# Designing a nanobody against a Xanthomonadaceae lysozyme inhibitor

The target is a lysozyme inhibitor from Xanthomonadaceae.

Target sequence: MDRKLYLSSLFLVAMSGACLAGEKNGENWLVGTWVLCEDPDNSPKDSLQFNADGTGLSIRSKGNIELLHRHSGQDVQLLANANGYAIPIQLKASESFDKLMLYSEKTKNTSIYVRDDSPLAKDCSVK

Starting nanobody, numbered sequentially along the chain: QVQLQESGGGLVQAGGSLTLSCAVSGLTISDYYMGWFRQAPGKEREFVAAIIGDSDLAYYTDSVKGRFTISRDNAKNTVFLQMNSLKPEDTAVYYCAALRPSTTGIGRKDTDADYWGQGTQVTVSS

Predicted complex (target, then binder):
């Protein structure tokens, strides 16, 4: 069995892993679509769509809510336009940037969003 | 002790412009969502504009879009509202506010602020 064929296969796998790691290191890791995955507070179900220009949407069955967003490290700031009111919302990314966590001071519970293209999305408790 | 002090209000003709300022002490405005609200006589206080982080990204109520611009100078710890093309319907007391993050999640109304200014009167005559 040719060792060069094994090395070529290993290089392809390693290059794929490096591409994934580079994407997670804070450029625009937030851009994309995030689905509600864990919801202990039974909040209105939504998906969060973040655009590169700082705009976004909370996509809901009863109508979309416009979002503005920015992030610094793991801290994610949202400003939602809900029926003519601006609503500030603070999210925290997980250390691997694969989850967005919304902590409720009122209930002491945490809701979790995951990327729609993540393996985590297939096993969400929210349907 | 936190203080928000508005200035720059006054009497202006319709079509005119004013710049409101909100000087802040006792907190660092880059750590807060900052906003402007207004209250016309006999009406409830209503949202005007809010700005996120230290960016130009802002929300405006529909009636002021394209005419009003919120901004901040973090070095001076000051928030501004540039008001152009003023209309009589813009007559109100204008309040600066440091907004509280929602306690109920996305899509639920939470209009409270941690701190309010005392307000500045804007009067737009026809």

Every structure and binding effect here is a computed prediction, not an experimental measurement.

## The CDR3 loop

We begin with G107V, at a CDR3 glycine that only grazes target R60 and I65. Predicted affinity decreases sharply, so we keep the starting design. No reliable complex emerges, perhaps because the loop, as it sits here, has no room for a branched side chain.

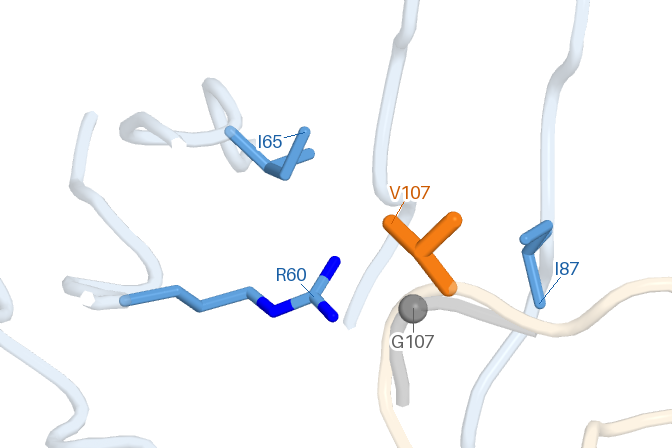
G107V near target R60, I65 and I87, with the old side chain gray, the new one orange and target residues blue. Only one of the repeated predictions is pictured each time, with dashes for its possible hydrogen bonds; the text follows the consensus of the predictions, so the two can differ.

K109F replaces a CDR3 lysine that rests against target Y85 and hydrogen-bonds to it. This is a better predicted binder, and it becomes our working design.

The nanobody shifts on the target, and F109 lies against target A86, pairing with it backbone to backbone. Binder Y33 and Y60 gain hydrogen bonds to target Q90 and N81 respectively, while binder S102 loses its backbone bond to target P88. The benefit may come from the new pose as much as from the aromatic ring.

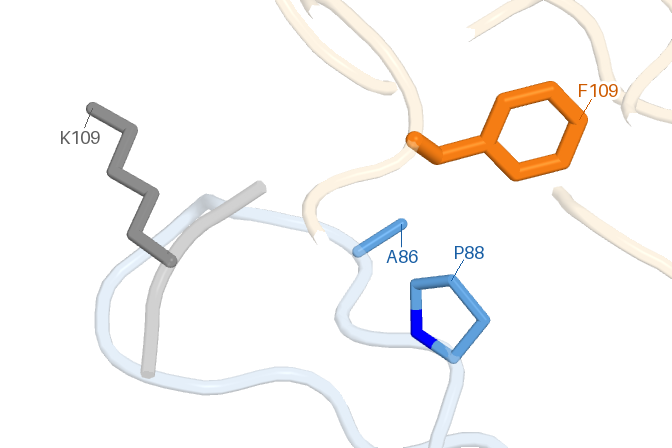
K109F beside target A86 and P88, with the old binder overlaid on the new pose.

## CDR2 and CDR3 together

Now consider L57G+T103I+G105S. In CDR2, L57 sits against target G54 and L68. In CDR3, T103 brushes target Q90, and G105 shares a backbone hydrogen bond with it. The variant is a much poorer predicted binder, and we set it aside. It has no credible docked structure. Removing the leucine's nonpolar surface could contribute, but we cannot separate the three substitutions.

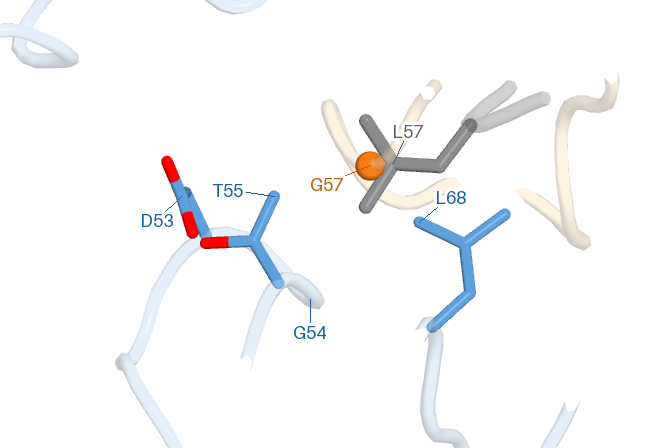
L57G beside target D53, G54, T55 and L68.

G53D+S102Y+T104V changes three binder residues that make only glancing contact: G53 with target R70, S102 with target Q90, and T104 with target Q90 and Y103. Predicted affinity decreases steeply, and the working design stands. The variant finds no convincing pose, so light contact may not mean spare room, though the responsible substitution is unknown.

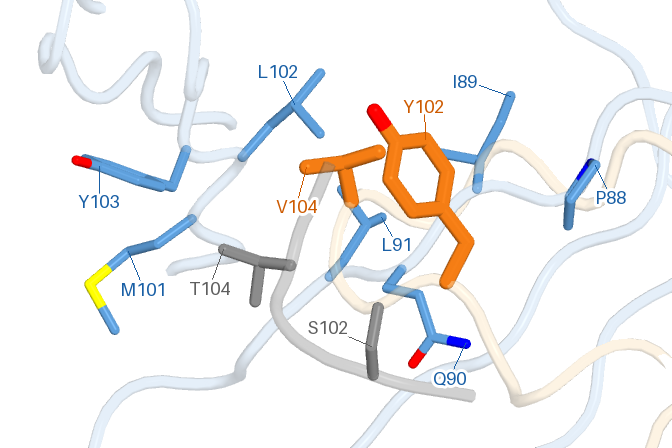
T104V and S102Y, overlaid on the earlier pose, near target P88, I89, Q90, L102 and Y103.

D54Y changes the CDR2 aspartate that forms a salt bridge with target R70. We get a far poorer predicted binder, with no dependable pose, and keep the aspartate. Tyrosine is neutral and much larger, so lost charge pairing is a likely cause, possibly along with crowding.

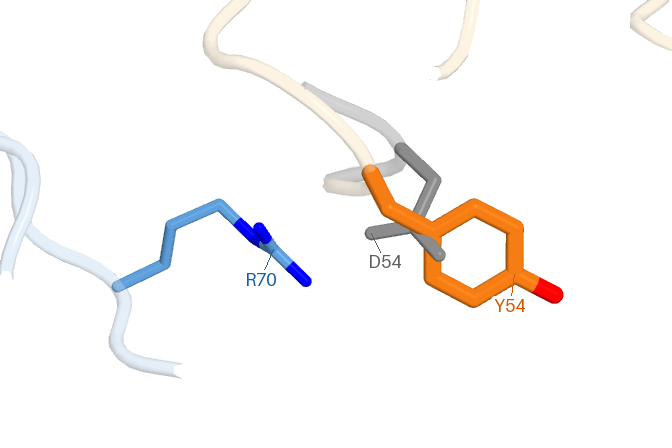
D54Y, overlaid on the earlier pose, beside target R70.

## CDR3 along target P88 to Q90

Next comes P101L+T103H+G107V. Binder P101 lies against target Q77, T103 skims target Q90, and G107 now makes a backbone hydrogen bond with target P88. Predicted affinity increases greatly, and all three substitutions enter the working design.

L101 keeps the contact with target Q77, and H103 spreads across target P88, I89 and Q90. V107 retains the backbone bond and also presses against target P88, as does binder F109. Binder Y33 trades its hydrogen bond to target Q90 for contact with target Q77.

Covering the nonpolar proline and isoleucine plausibly helps, although this variant alone cannot divide the credit. Notice that G107V sharply lowered predicted affinity in the starting design. The shifted pose or the accompanying substitutions may be what accommodates it here.

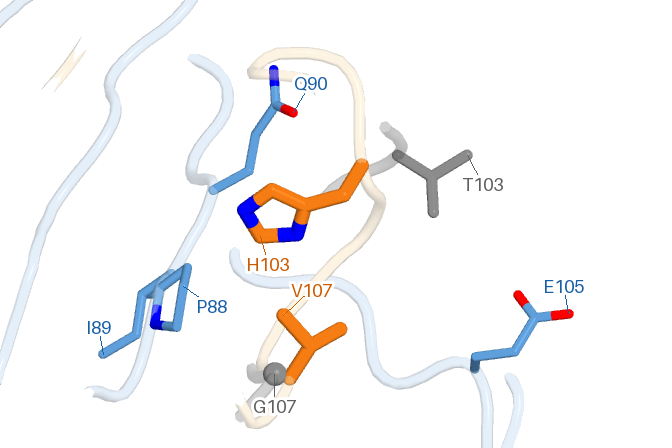
G107V and T103H near target P88, I89, Q90 and E105.

H103T puts threonine back where the binder's histidine spans target P88, I89 and Q90. The result is a much poorer predicted binder, so histidine stays. Threonine scarcely reaches target Q90. This single reversal shows that position 103 matters to the prediction, perhaps because it needs a larger side chain.

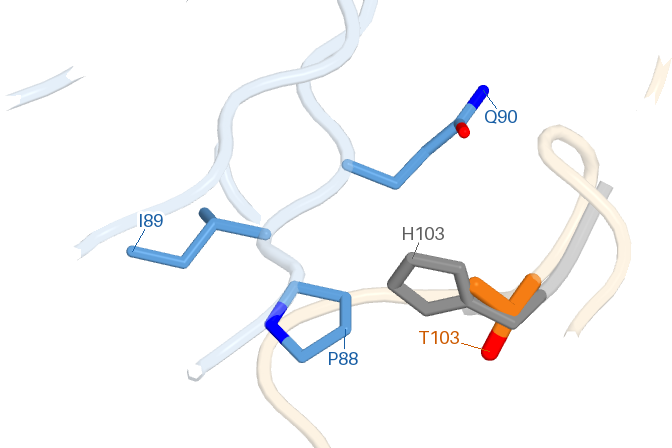
H103T beside target P88, I89 and Q90.

## Around the target's L68 to L79 surface

In A50I+L57I+G105S, binder A50 starts in faint contact with target L79, L57 rests on target G54 and L68, and G105 bonds to the backbone of target Q90. Predicted affinity decreases heavily, and we carry nothing forward. No trustworthy complex is modelled. Two branched isoleucines might fit badly in CDR2, or serine might disturb CDR3.

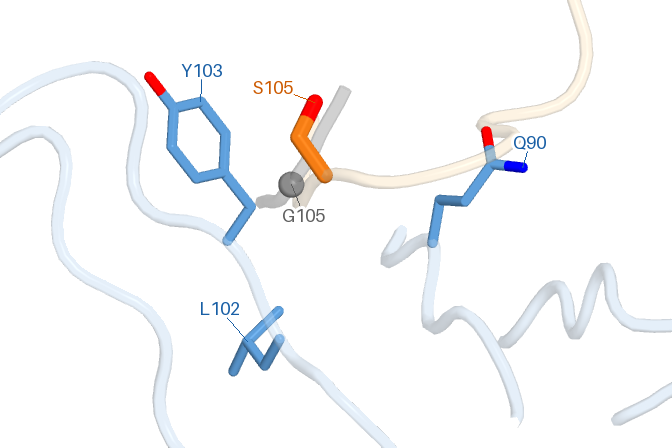
G105S, overlaid on the earlier pose, near target Q90, L102 and Y103.

Y33A shortens the CDR1 tyrosine that touches target Q77, L79 and P88 and hydrogen-bonds to the backbone of target L78. This is a far poorer predicted binder with no reliable pose, and we retain the tyrosine. Its ring spans two target strands while its hydroxyl offers a polar anchor, and alanine probably replaces neither function.

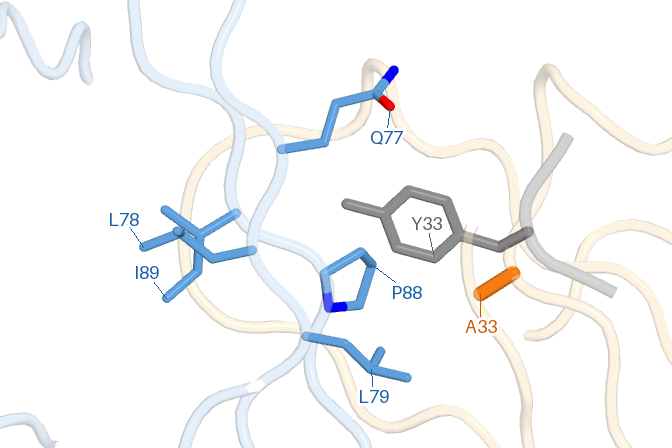
Y33A beside target Q77, L78, L79, P88 and I89.

Y33D+L101I+I106Q changes that same tyrosine, along with binder L101, which lies on target Q77, and binder I106, which lies on target I89 and L102. A large decrease in predicted affinity follows, leaving the working design unchanged. The complex cannot be placed with confidence. Losing the tyrosine could be enough, given Y33A, and a polar glutamine may also suit those two greasy target residues poorly.

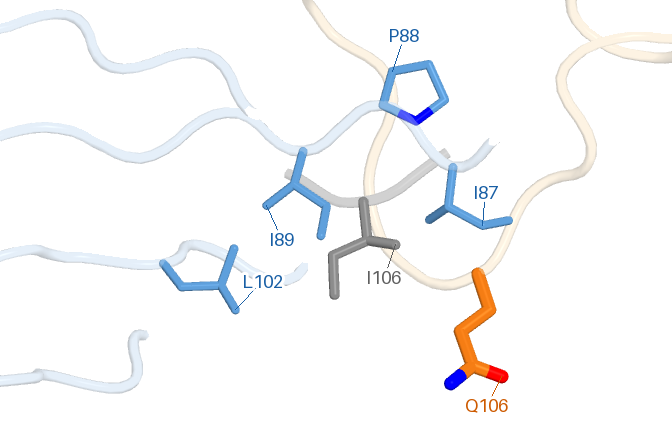
I106Q, overlaid on the earlier pose, near target I87, P88, I89 and L102.

## The target strand from A86 to Q90

H103S puts a small polar residue in place of the histidine covering target P88, I89 and Q90. Predicted affinity decreases markedly, so we keep histidine. S103 makes a backbone hydrogen bond to target Q90 but gives up the broader contact, and binder R108 loses touch with target I87. As with threonine, a short side chain seems inadequate, even with a new hydrogen bond.

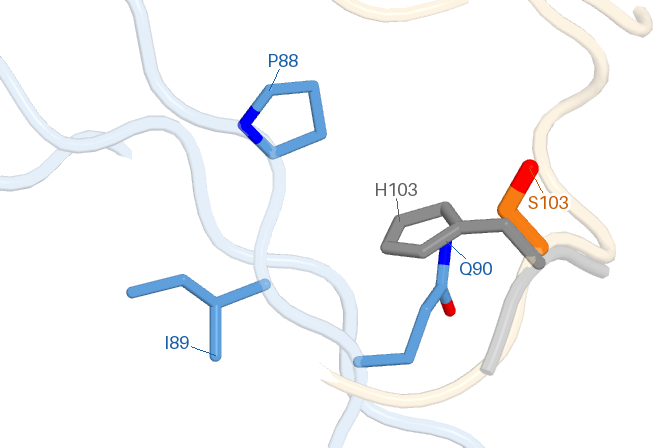
H103S beside target P88, I89 and Q90.

Take A58T+V107G+F109L. Binder A58 just brushes target L68. V107 and F109 both lie against target P88, F109 also covers target A86, and their backbones pair with these two target residues respectively. This variant is a much poorer predicted binder and is dropped. It yields no credible pose. Shrinking both CDR3 side chains may loosen the strand pairing, but we cannot exclude an effect of A58T.

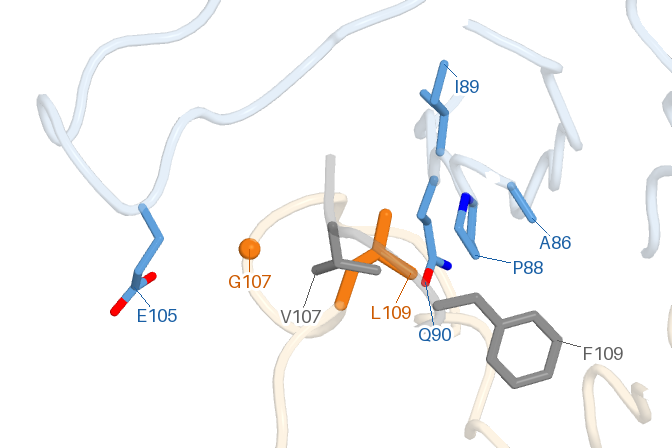
F109L and V107G, overlaid on the earlier pose, near target A86, P88, I89 and Q90.

## CDR2 and the middle of CDR3

Y59T replaces a CDR2 tyrosine that contacts target L79 and N81 and hydrogen-bonds to the latter. Predicted affinity increases, and the working design takes the threonine.

T59 preserves those interactions and adds contact with target L68. Binder I52 now reaches target Q77 and L78, and binder L101 reaches target R70. The smaller residue may let CDR2 settle closer, while still supplying a hydroxyl and some nonpolar surface.

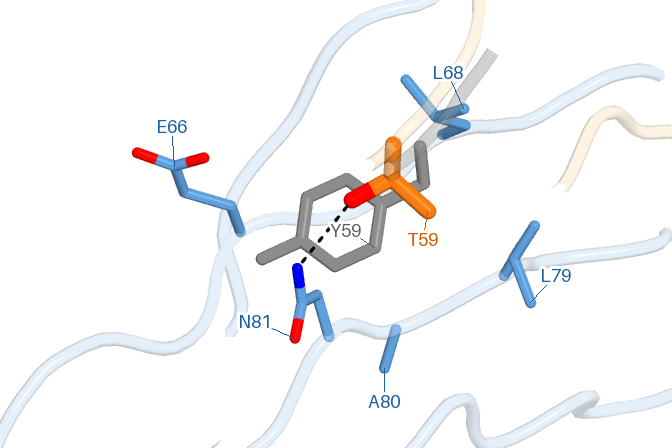
Y59T among target E66, L68, L79, A80 and N81.

L57F+L101Y+G105S alters binder L57 on target G54 and L68, binder L101 on target R70 and Q77, and binder G105, which pairs with target Q90. The variant is a poorer predicted binder, and we do not adopt it.

Y101 and S105 keep their predecessors' contacts, while F57 moves onto target D53 and T55. Binder K65 gains a salt bridge with target E66, but binder H103 loses its contacts with target P88, I89 and Q90. The substitutions may together disturb how the loops sit. Serine at 105 can keep the backbone bond, so we cannot simply blame it for breaking that bond.

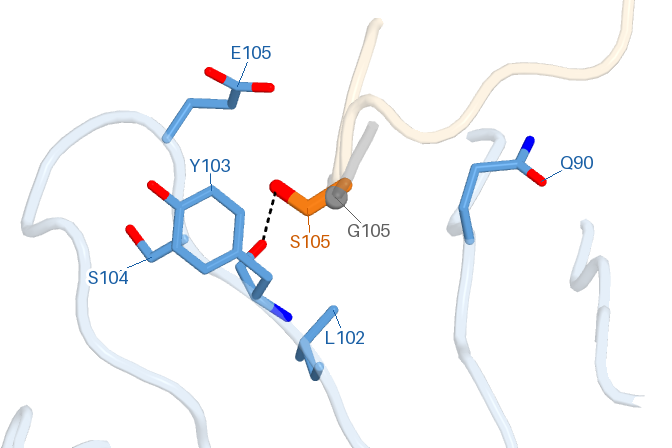
G105S near target Q90, L102, Y103, S104 and E105.

H103R puts a long, charged side chain in place of the histidine on target P88, I89 and Q90. Predicted affinity is essentially unchanged, and the working design keeps histidine. Yet R103 only grazes target Q90, and binder T104 loses contact with target Y103. The contacts do not explain why arginine is tolerated when threonine and serine are not, although it shares histidine's greater size.

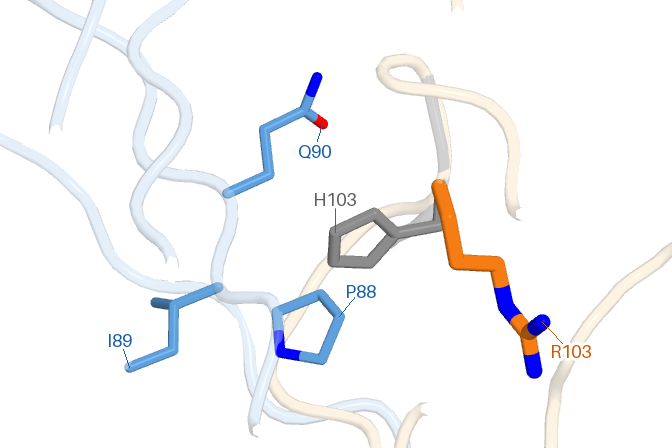
H103R beside target P88, I89 and Q90.

## What this target wants

The best design carries Y59T+P101L+T103H+G107V+K109F. It is a far better predicted binder than the starting nanobody, with a confidently modelled interface.

Final sequence: QVQLQESGGGLVQAGGSLTLSCAVSGLTISDYYMGWFRQAPGKEREFVAAIIGDSDLATYTDSVKGRFTISRDNAKNTVFLQMNSLKPEDTAVYYCAALRLSHTGIVRFDTDADYWGQGTQVTVSS

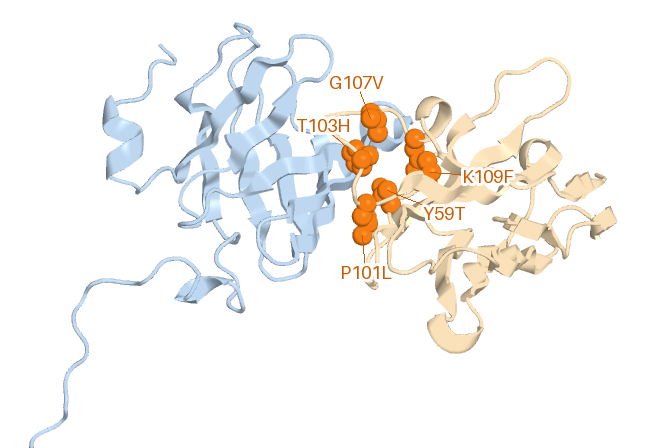
The final complex, with the target pale blue, the binder pale orange and side chains that differ from the start as orange spheres.

The predictions favor a CDR3 that runs along the target strand, with the backbones of binder G105, V107 and F109 bonded to target Q90, P88 and A86. Nonpolar side chains accompany that pairing: binder V107 and F109 cover target P88, and binder I106 meets target I89 and L102. Of these three, only phenylalanine was introduced on its own with a predicted gain, and valine's value depends on context. Binder position 103 favors a larger residue, histidine or arginine.

On the neighboring strands, the predictions favor binder Y33 across target Q77 to L79, an acidic binder D54 facing target R70, and a compact binder T59 beside target L68, L79 and N81. Leucines at binder positions 57 and 101 complete this surface, though neither position was varied alone.

The substitutions to avoid, by these predictions, are those that strip the ring from binder position 33, swap the charge at 54 for a bulky neutral group, or shorten 103 to serine or threonine. Combinations that change L57 and G105 together are also consistently disfavored, without either being singled out as the cause.